A nanobody binding a surface of mixed chemistry has to cover nonpolar side chains without stranding the charged ones beside them, since a charge stripped of water needs a partner. That was the problem posed by the target here, a YciI family protein from Pseudomonadota (possibly a single domain of it), whose largely helical site mixed leucines and isoleucines with glutamates and lysines. Every structure and every effect of an edit was inferred by computation, and none was measured.

Target sequence: MFVVNLSYKKPISEIEKQIEAHRAFLDIYYKGGYFLASGAKNPRNGSIILVNSKIKRDTLEKILLEDPFSIEGIADYEIIEFVPSKYAAILADSI

Starting nanobody: QVQLQQSGGGLVQAGGSLRLSCAASGRTDDTYIVGWFRQAPGKEREFVGGIRLIDSATTYADSVRGRFTISRDDAKATVYLQMNSLKPEDTAVYYCATLSPYTTGNRLRPKMIWGQGTQVTVSS

Residues were numbered sequentially along each chain, not by an antibody scheme. Each variant was compared with the parent sequence, meaning the best design up to that point. The starting nanobody could not be placed reliably on the target, so its residues had no contacts that could be trusted.

The first variant changed the binder's Leu108 to Gln, in CDR3, replacing a hydrocarbon side chain with a polar amide. The predicted effect was negative. The variant had no dependable placement either, so contacts could not explain the loss.

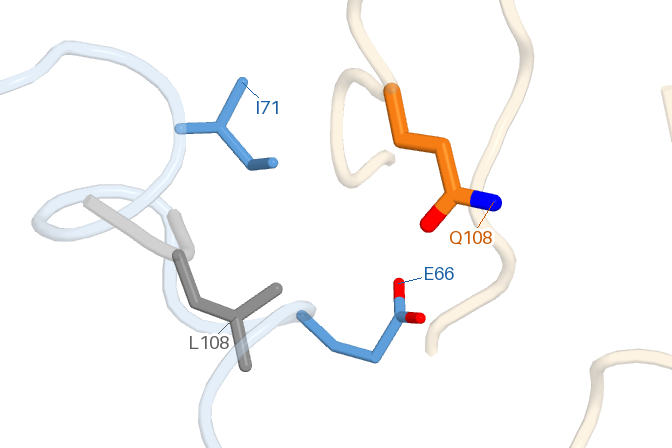
Leu108 to Gln near target Glu66 and Ile71, with the old binder laid onto the new pose, the old side chain in gray, the new one in orange and target residues in blue. The close-ups each come from a single predicted structure, whose polar contacts are dashed; only those that persist from model to model count as bonds in the text.

Elsewhere in CDR3, Leu99 to Phe put an aromatic ring in place of a smaller aliphatic group. This edit had a negative predicted effect, and the binding mode stayed uncertain. A poor fit for the rigid ring was possible, though no trustworthy structure showed it.

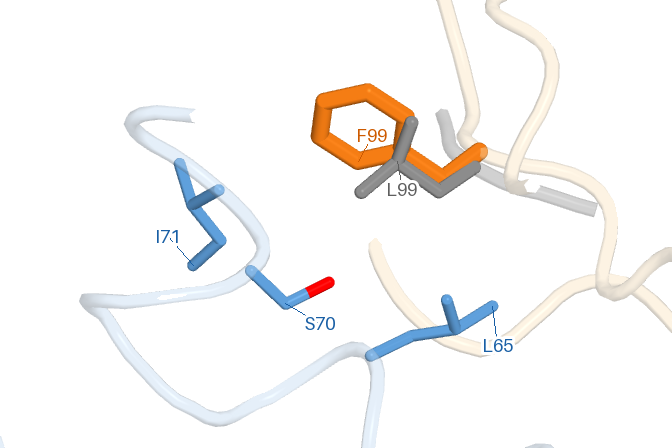
Leu99 to Phe, shown with target Leu65, Ser70 and Ile71.

In CDR1, Tyr32 to Phe removed a hydroxyl and kept the ring. The predicted effect was essentially nil. The complex remained unresolved, and the hydroxyl appeared to matter little in that state.

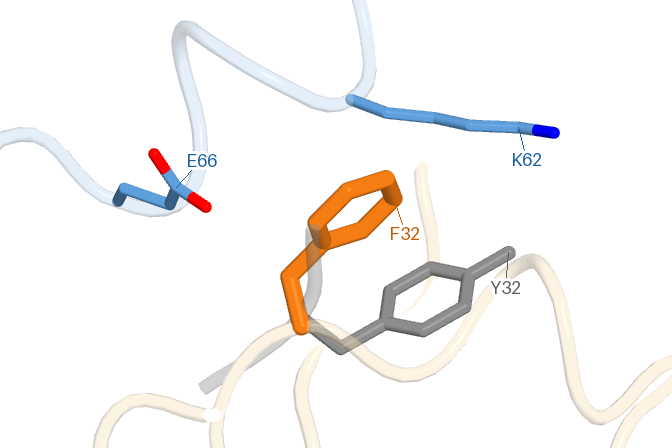
Tyr32 to Phe beside target Lys62 and Glu66.

Arg52 to Leu traded a long, positively charged CDR2 side chain for a shorter neutral one. The effect was predicted to be negative. With neither design convincingly docked, the cause could not be assigned to charge or to reach.

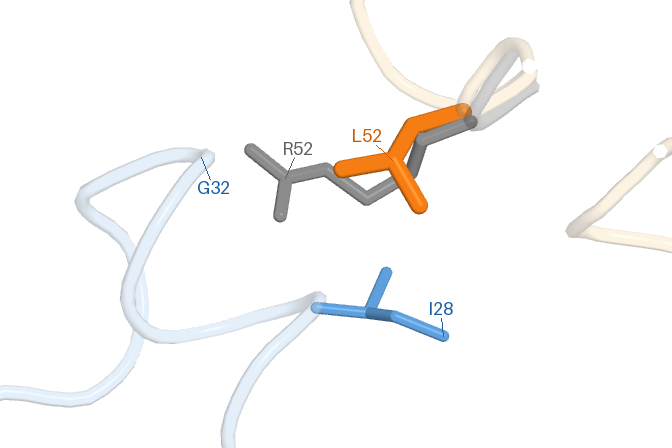
Arg52 to Leu with target Ile28 and Gly32, the old binder laid onto the new pose.

Arg27 to Lys, in CDR1, kept the positive charge and changed the group carrying it. The prediction hardly moved, and no reliable pose emerged. The starting nanobody remained the parent sequence.

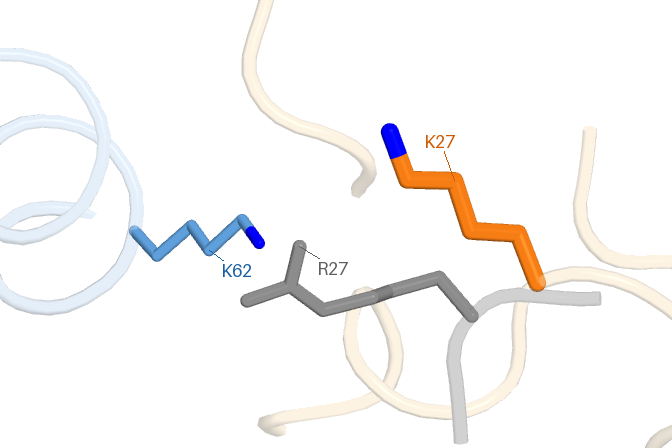
Arg27 to Lys near target Lys62.

The next variant combined Tyr32 to Arg in CDR1 with Pro110 to Ile in CDR3, neither old residue having any established contact. The predicted effect was large and positive, and the nanobody now took up a well-defined position. Arg32 lay against the target's Lys62 and Glu66 and formed a salt bridge with Glu66, while Ile110 rested on the target's Leu65. One edit thus supplied a complementary charge and the other nonpolar cover, and removing proline may also have freed the loop backbone. This variant could not divide the credit between them. Both were carried forward into the new parent sequence.

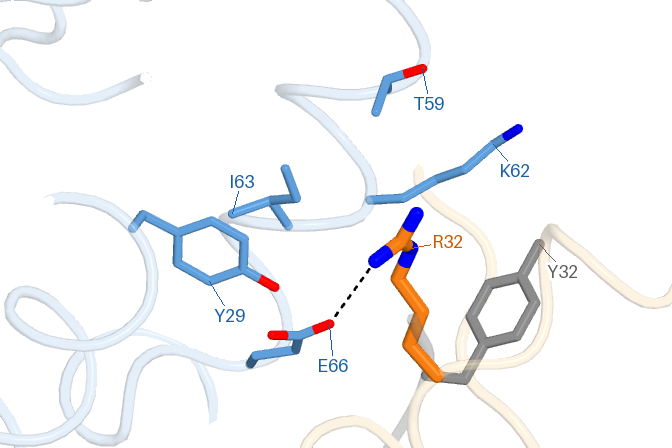
Tyr32 to Arg among target Tyr29, Thr59, Lys62, Ile63 and Glu66.

Arg27 to His and Leu108 to Arg were then made together. In the parent sequence, Arg27 formed a salt bridge with the target's Asp58, although it also sat near the like charge of Lys62. Leu108 nestled against the target's Glu61, Leu64, Leu65 and Tyr77, and its backbone hydrogen-bonded to that of Tyr77. The pair had a strongly negative predicted effect, and the defined pose was lost. A mostly neutral histidine would be a poor partner for Asp58, and arginine would bring a charge into a largely nonpolar niche. The latter reading agreed with the earlier loss from glutamine at 108, but either edit could have been responsible.

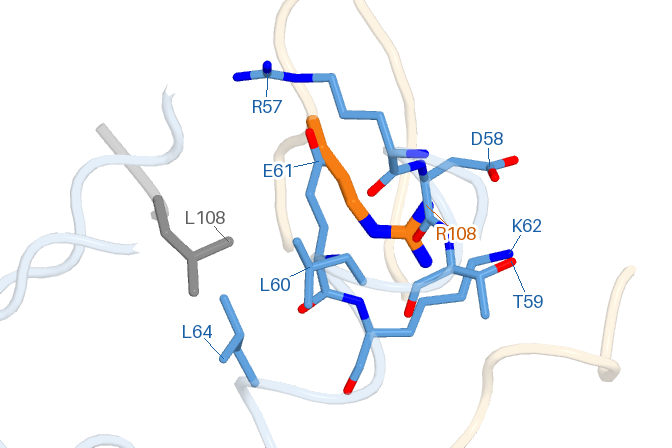
Leu108 to Arg, with the variant laid onto the earlier design's pose and target residues Arg57 through Lys62 and Leu64 drawn.

Pro101 to Thr altered a CDR3 residue whose ring lay on the target's Glu61, Lys62 and Leu65. Here the predicted effect was sharply negative. Threonine kept only the Leu65 contact, and the pose shifted. The binder's Leu99 gained contact with Ile71, but Asn106 left Ile79, Leu108 left Leu65, and Arg52 lost a hydrogen bond to the backbone of Glu66. Such scattered losses suggested that proline held the loop in shape as well as covering the helix. The edit was dropped.

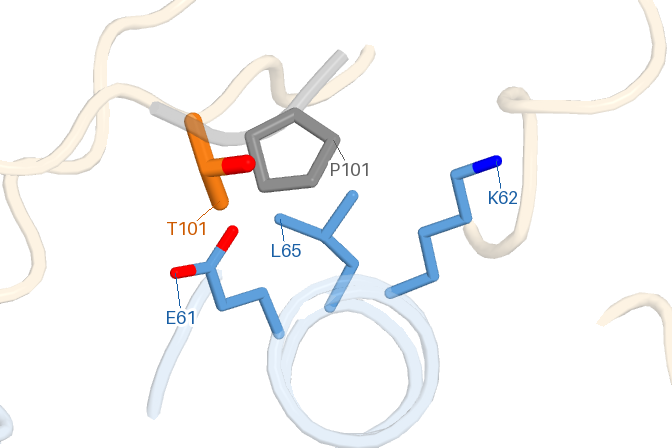
Pro101 to Thr with target Glu61, Lys62 and Leu65.

Asp55 to Met changed a CDR2 residue that only grazed the target's Ile28. The predicted effect came out negative. Methionine did settle against Ile28, but the binder's neighbouring Ile54 lost its own contact there, and Arg52 lost both its packing on Glu66 and its hydrogen bond to that residue's backbone. The new nonpolar contact seemed to have come at the expense of existing ones.

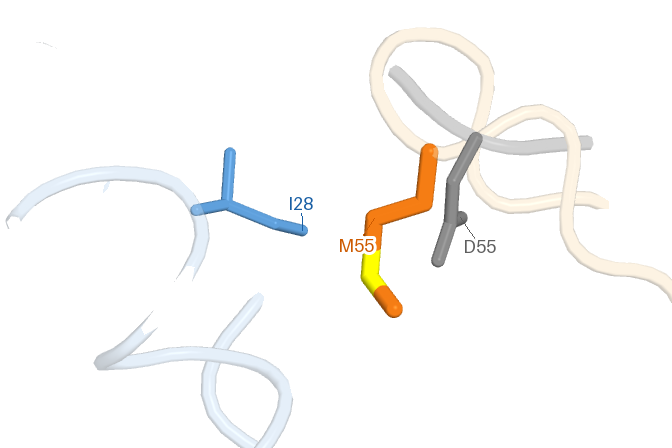
Asp55 to Met beside target Ile28.

Ile33 to Val shortened by one carbon a CDR1 side chain that leaned on the target's Glu66. A positive effect was predicted, and the variant became the parent sequence. Valine still touched Glu66, and the only other change was the loss of the hydrogen bond from Arg52 to the Glu66 backbone. The contacts did not explain the gain, although the smaller side chain may have eased crowding.

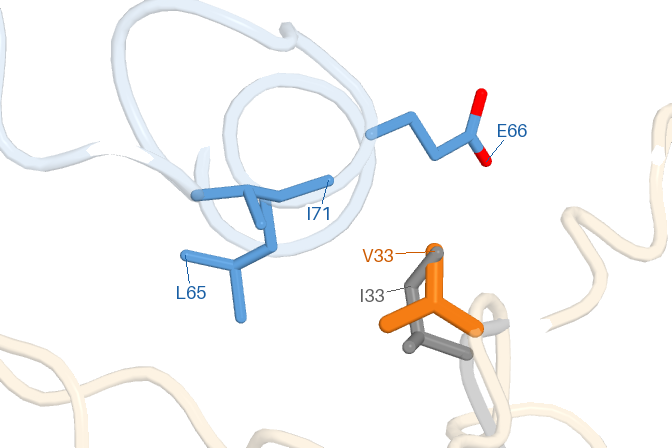
Ile33 to Val with target Leu65, Glu66 and Ile71.

Met112 to Lys placed a charge at a CDR3 position that had no consistent contact with the target. Its predicted effect was positive. Lysine itself only brushed the target's Ile71, but the binder's Val33 and the framework residues Phe37 and Phe47 all came to rest on that isoleucine. In exchange, Val33 left Glu66, Pro101 left Lys62, and Thr103 stopped packing on Glu61. The benefit was probably indirect, arising from a slight resettling that enclosed Ile71 in nonpolar side chains. Lys112 was kept.

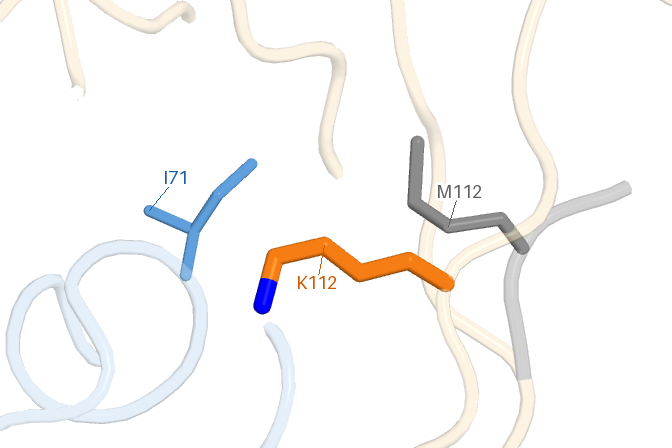
Met112 to Lys near target Ile71.

Leu99 to Asn put an amide of similar size where leucine lay across the target's Leu65, Ser70 and Ile71. For this variant the predicted effect was negative. Asparagine made only glancing contact with Leu65, both Phe37 and Phe47 came away from Ile71, and Thr103 lost its hydrogen bond to Glu61. The three packing contacts given up with the previous edit returned, without making good the loss. A polar group was apparently unable to hold together the nonpolar cluster around Ile71.

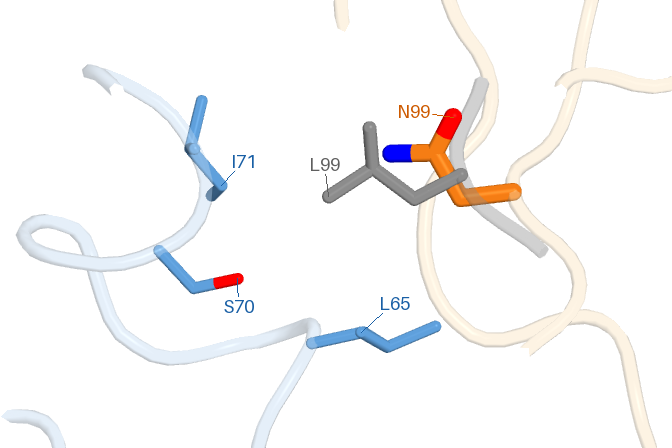
Leu99 to Asn with target Leu65, Ser70 and Ile71.

Thr103 to Ser removed a methyl group from a CDR3 residue that hydrogen-bonded to the target's Glu61. The predicted effect was positive, and the edit joined the parent sequence. Serine preserved the hydrogen bond, while Val33 lost its contact with Ile71. The hydroxyl therefore seemed to be the useful part. Serine may have presented it more freely, but no new contact accounted for the improvement.

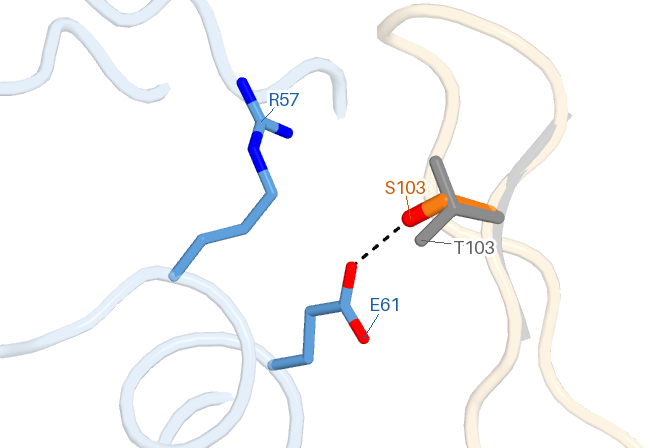
Thr103 to Ser beside target Arg57 and Glu61.

Arg32 to Tyr restored the starting residue where arginine lay along the target's Lys62 and Glu66 and paired with the latter's charge. The predicted effect was negative and large. Tyrosine touched Lys62 and Leu65 and hydrogen-bonded to Glu66, while the binder's Arg52 took over the salt bridge and Pro101 regained Lys62. However, Arg52 left Ile28, and two other salt bridges disappeared, from binder Asp30 to target Lys62 and from binder Asp62 to target Lys17. Arg32 probably anchored a wider charge network in a way that a neutral hydrogen bond could not. Because Ile110 was still present, this variant showed that Arg32 mattered in its own right, and the arginine stayed.

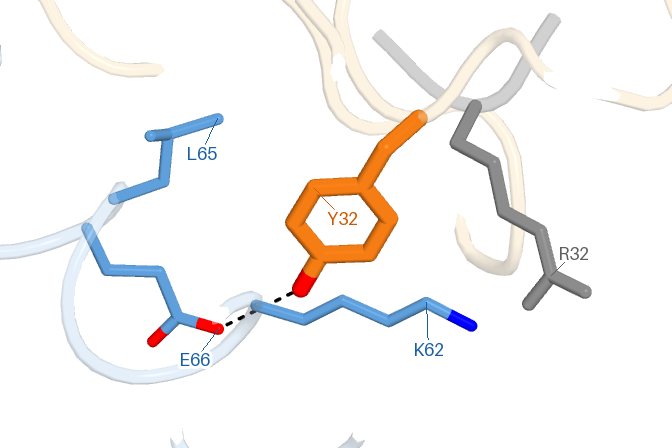
Arg32 to Tyr with target Lys62, Leu65 and Glu66, the old binder laid onto the new pose.

Thr31 to Ile changed the adjacent CDR1 residue, which made no lasting contact with the target. The predicted effect was neutral. Isoleucine found no partner either, so the added hydrocarbon presumably had nothing to cover, and the parent sequence kept threonine.

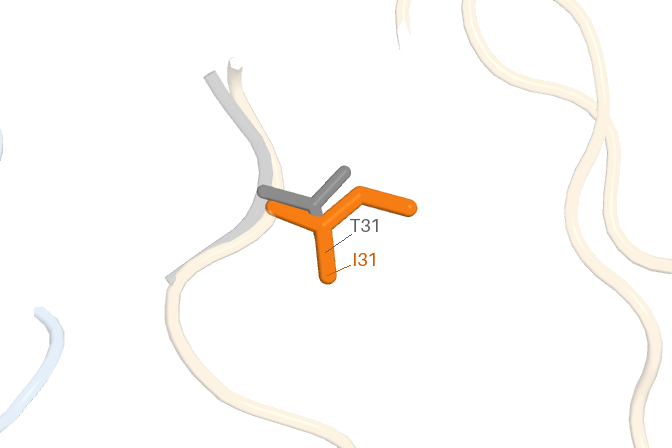
Thr31 to Ile, with no target residue close enough to be drawn.

Leu99 to Ile moved the branch point of the side chain that spanned the target's Leu65, Ser70 and Ile71. Strongly negative was the predicted effect. Isoleucine reached only Leu65. Although Pro101 gained contact with Lys62 and Leu108 with Leu65, Phe37 lost Ile71, Phe47 lost Glu72, and Arg52 lost Ile28. With phenylalanine and asparagine also unfavorable, the position appeared to need the particular shape of leucine as well as its nonpolar character.

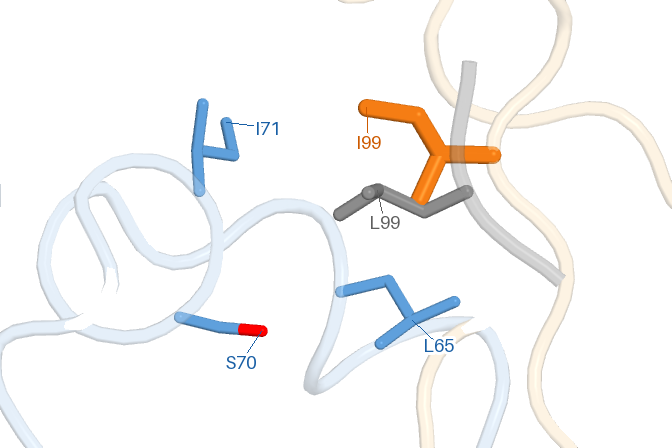
Leu99 to Ile with target Leu65, Ser70 and Ile71.

The best design overall was the one reached with Thr103 to Ser, which also carried Tyr32 to Arg, Pro110 to Ile, Ile33 to Val and Met112 to Lys. Its predicted improvement over the start was large, and its interface was modelled with confidence.

Final nanobody: QVQLQQSGGGLVQAGGSLRLSCAASGRTDDTRVVGWFRQAPGKEREFVGGIRLIDSATTYADSVRGRFTISRDDAKATVYLQMNSLKPEDTAVYYCATLSPYSTGNRLRIKKIWGQGTQVTVSS

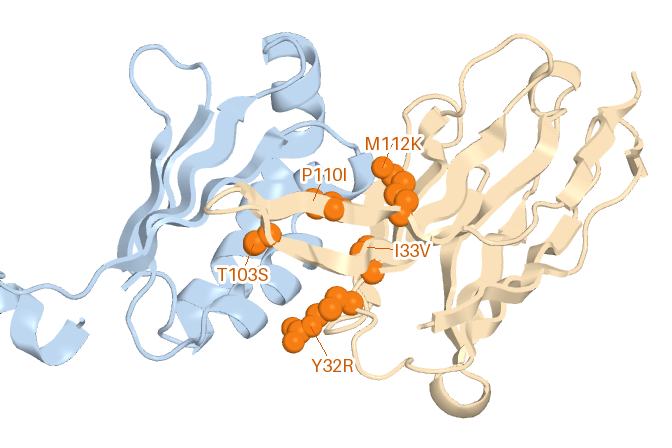
The whole final complex, with the target in pale blue, the binder in pale orange and the side chains that differ from the start as orange spheres.

For this target, the predictions favored a closely fitted nonpolar center. The binder's Leu99 covered target Leu65, Ser70 and Ile71, with Phe37 and Phe47 closing around Ile71 and Pro101 lying on Glu61 and Leu65. Ile110, never tested alone, met Leu65, Ser70 and Tyr77, and Leu108 met Glu61, Leu64 and Tyr77. CDR3 also paired with a target strand through backbone hydrogen bonds, from Asn106 to Ile79 and from Leu108 to Tyr77.

Around that center, the predictions favored complementary polar groups: above all arginine at binder position 32 for target Glu66, and a small hydroxyl at 103 for Glu61. Binder Asp30 and Asp62 paired with target Lys62 and Lys17, respectively, and Arg52 stretched across Phe25, Ile28 and Glu66. Valine at 33 and lysine at 112 were preferred, apparently for indirect reasons. The changes to avoid were reshaping Leu99 or making it polar, replacing Pro101 with threonine, giving up the arginine at 32 or 52, putting methionine at 55 and, on less direct evidence, bringing a polar or charged side chain to 108.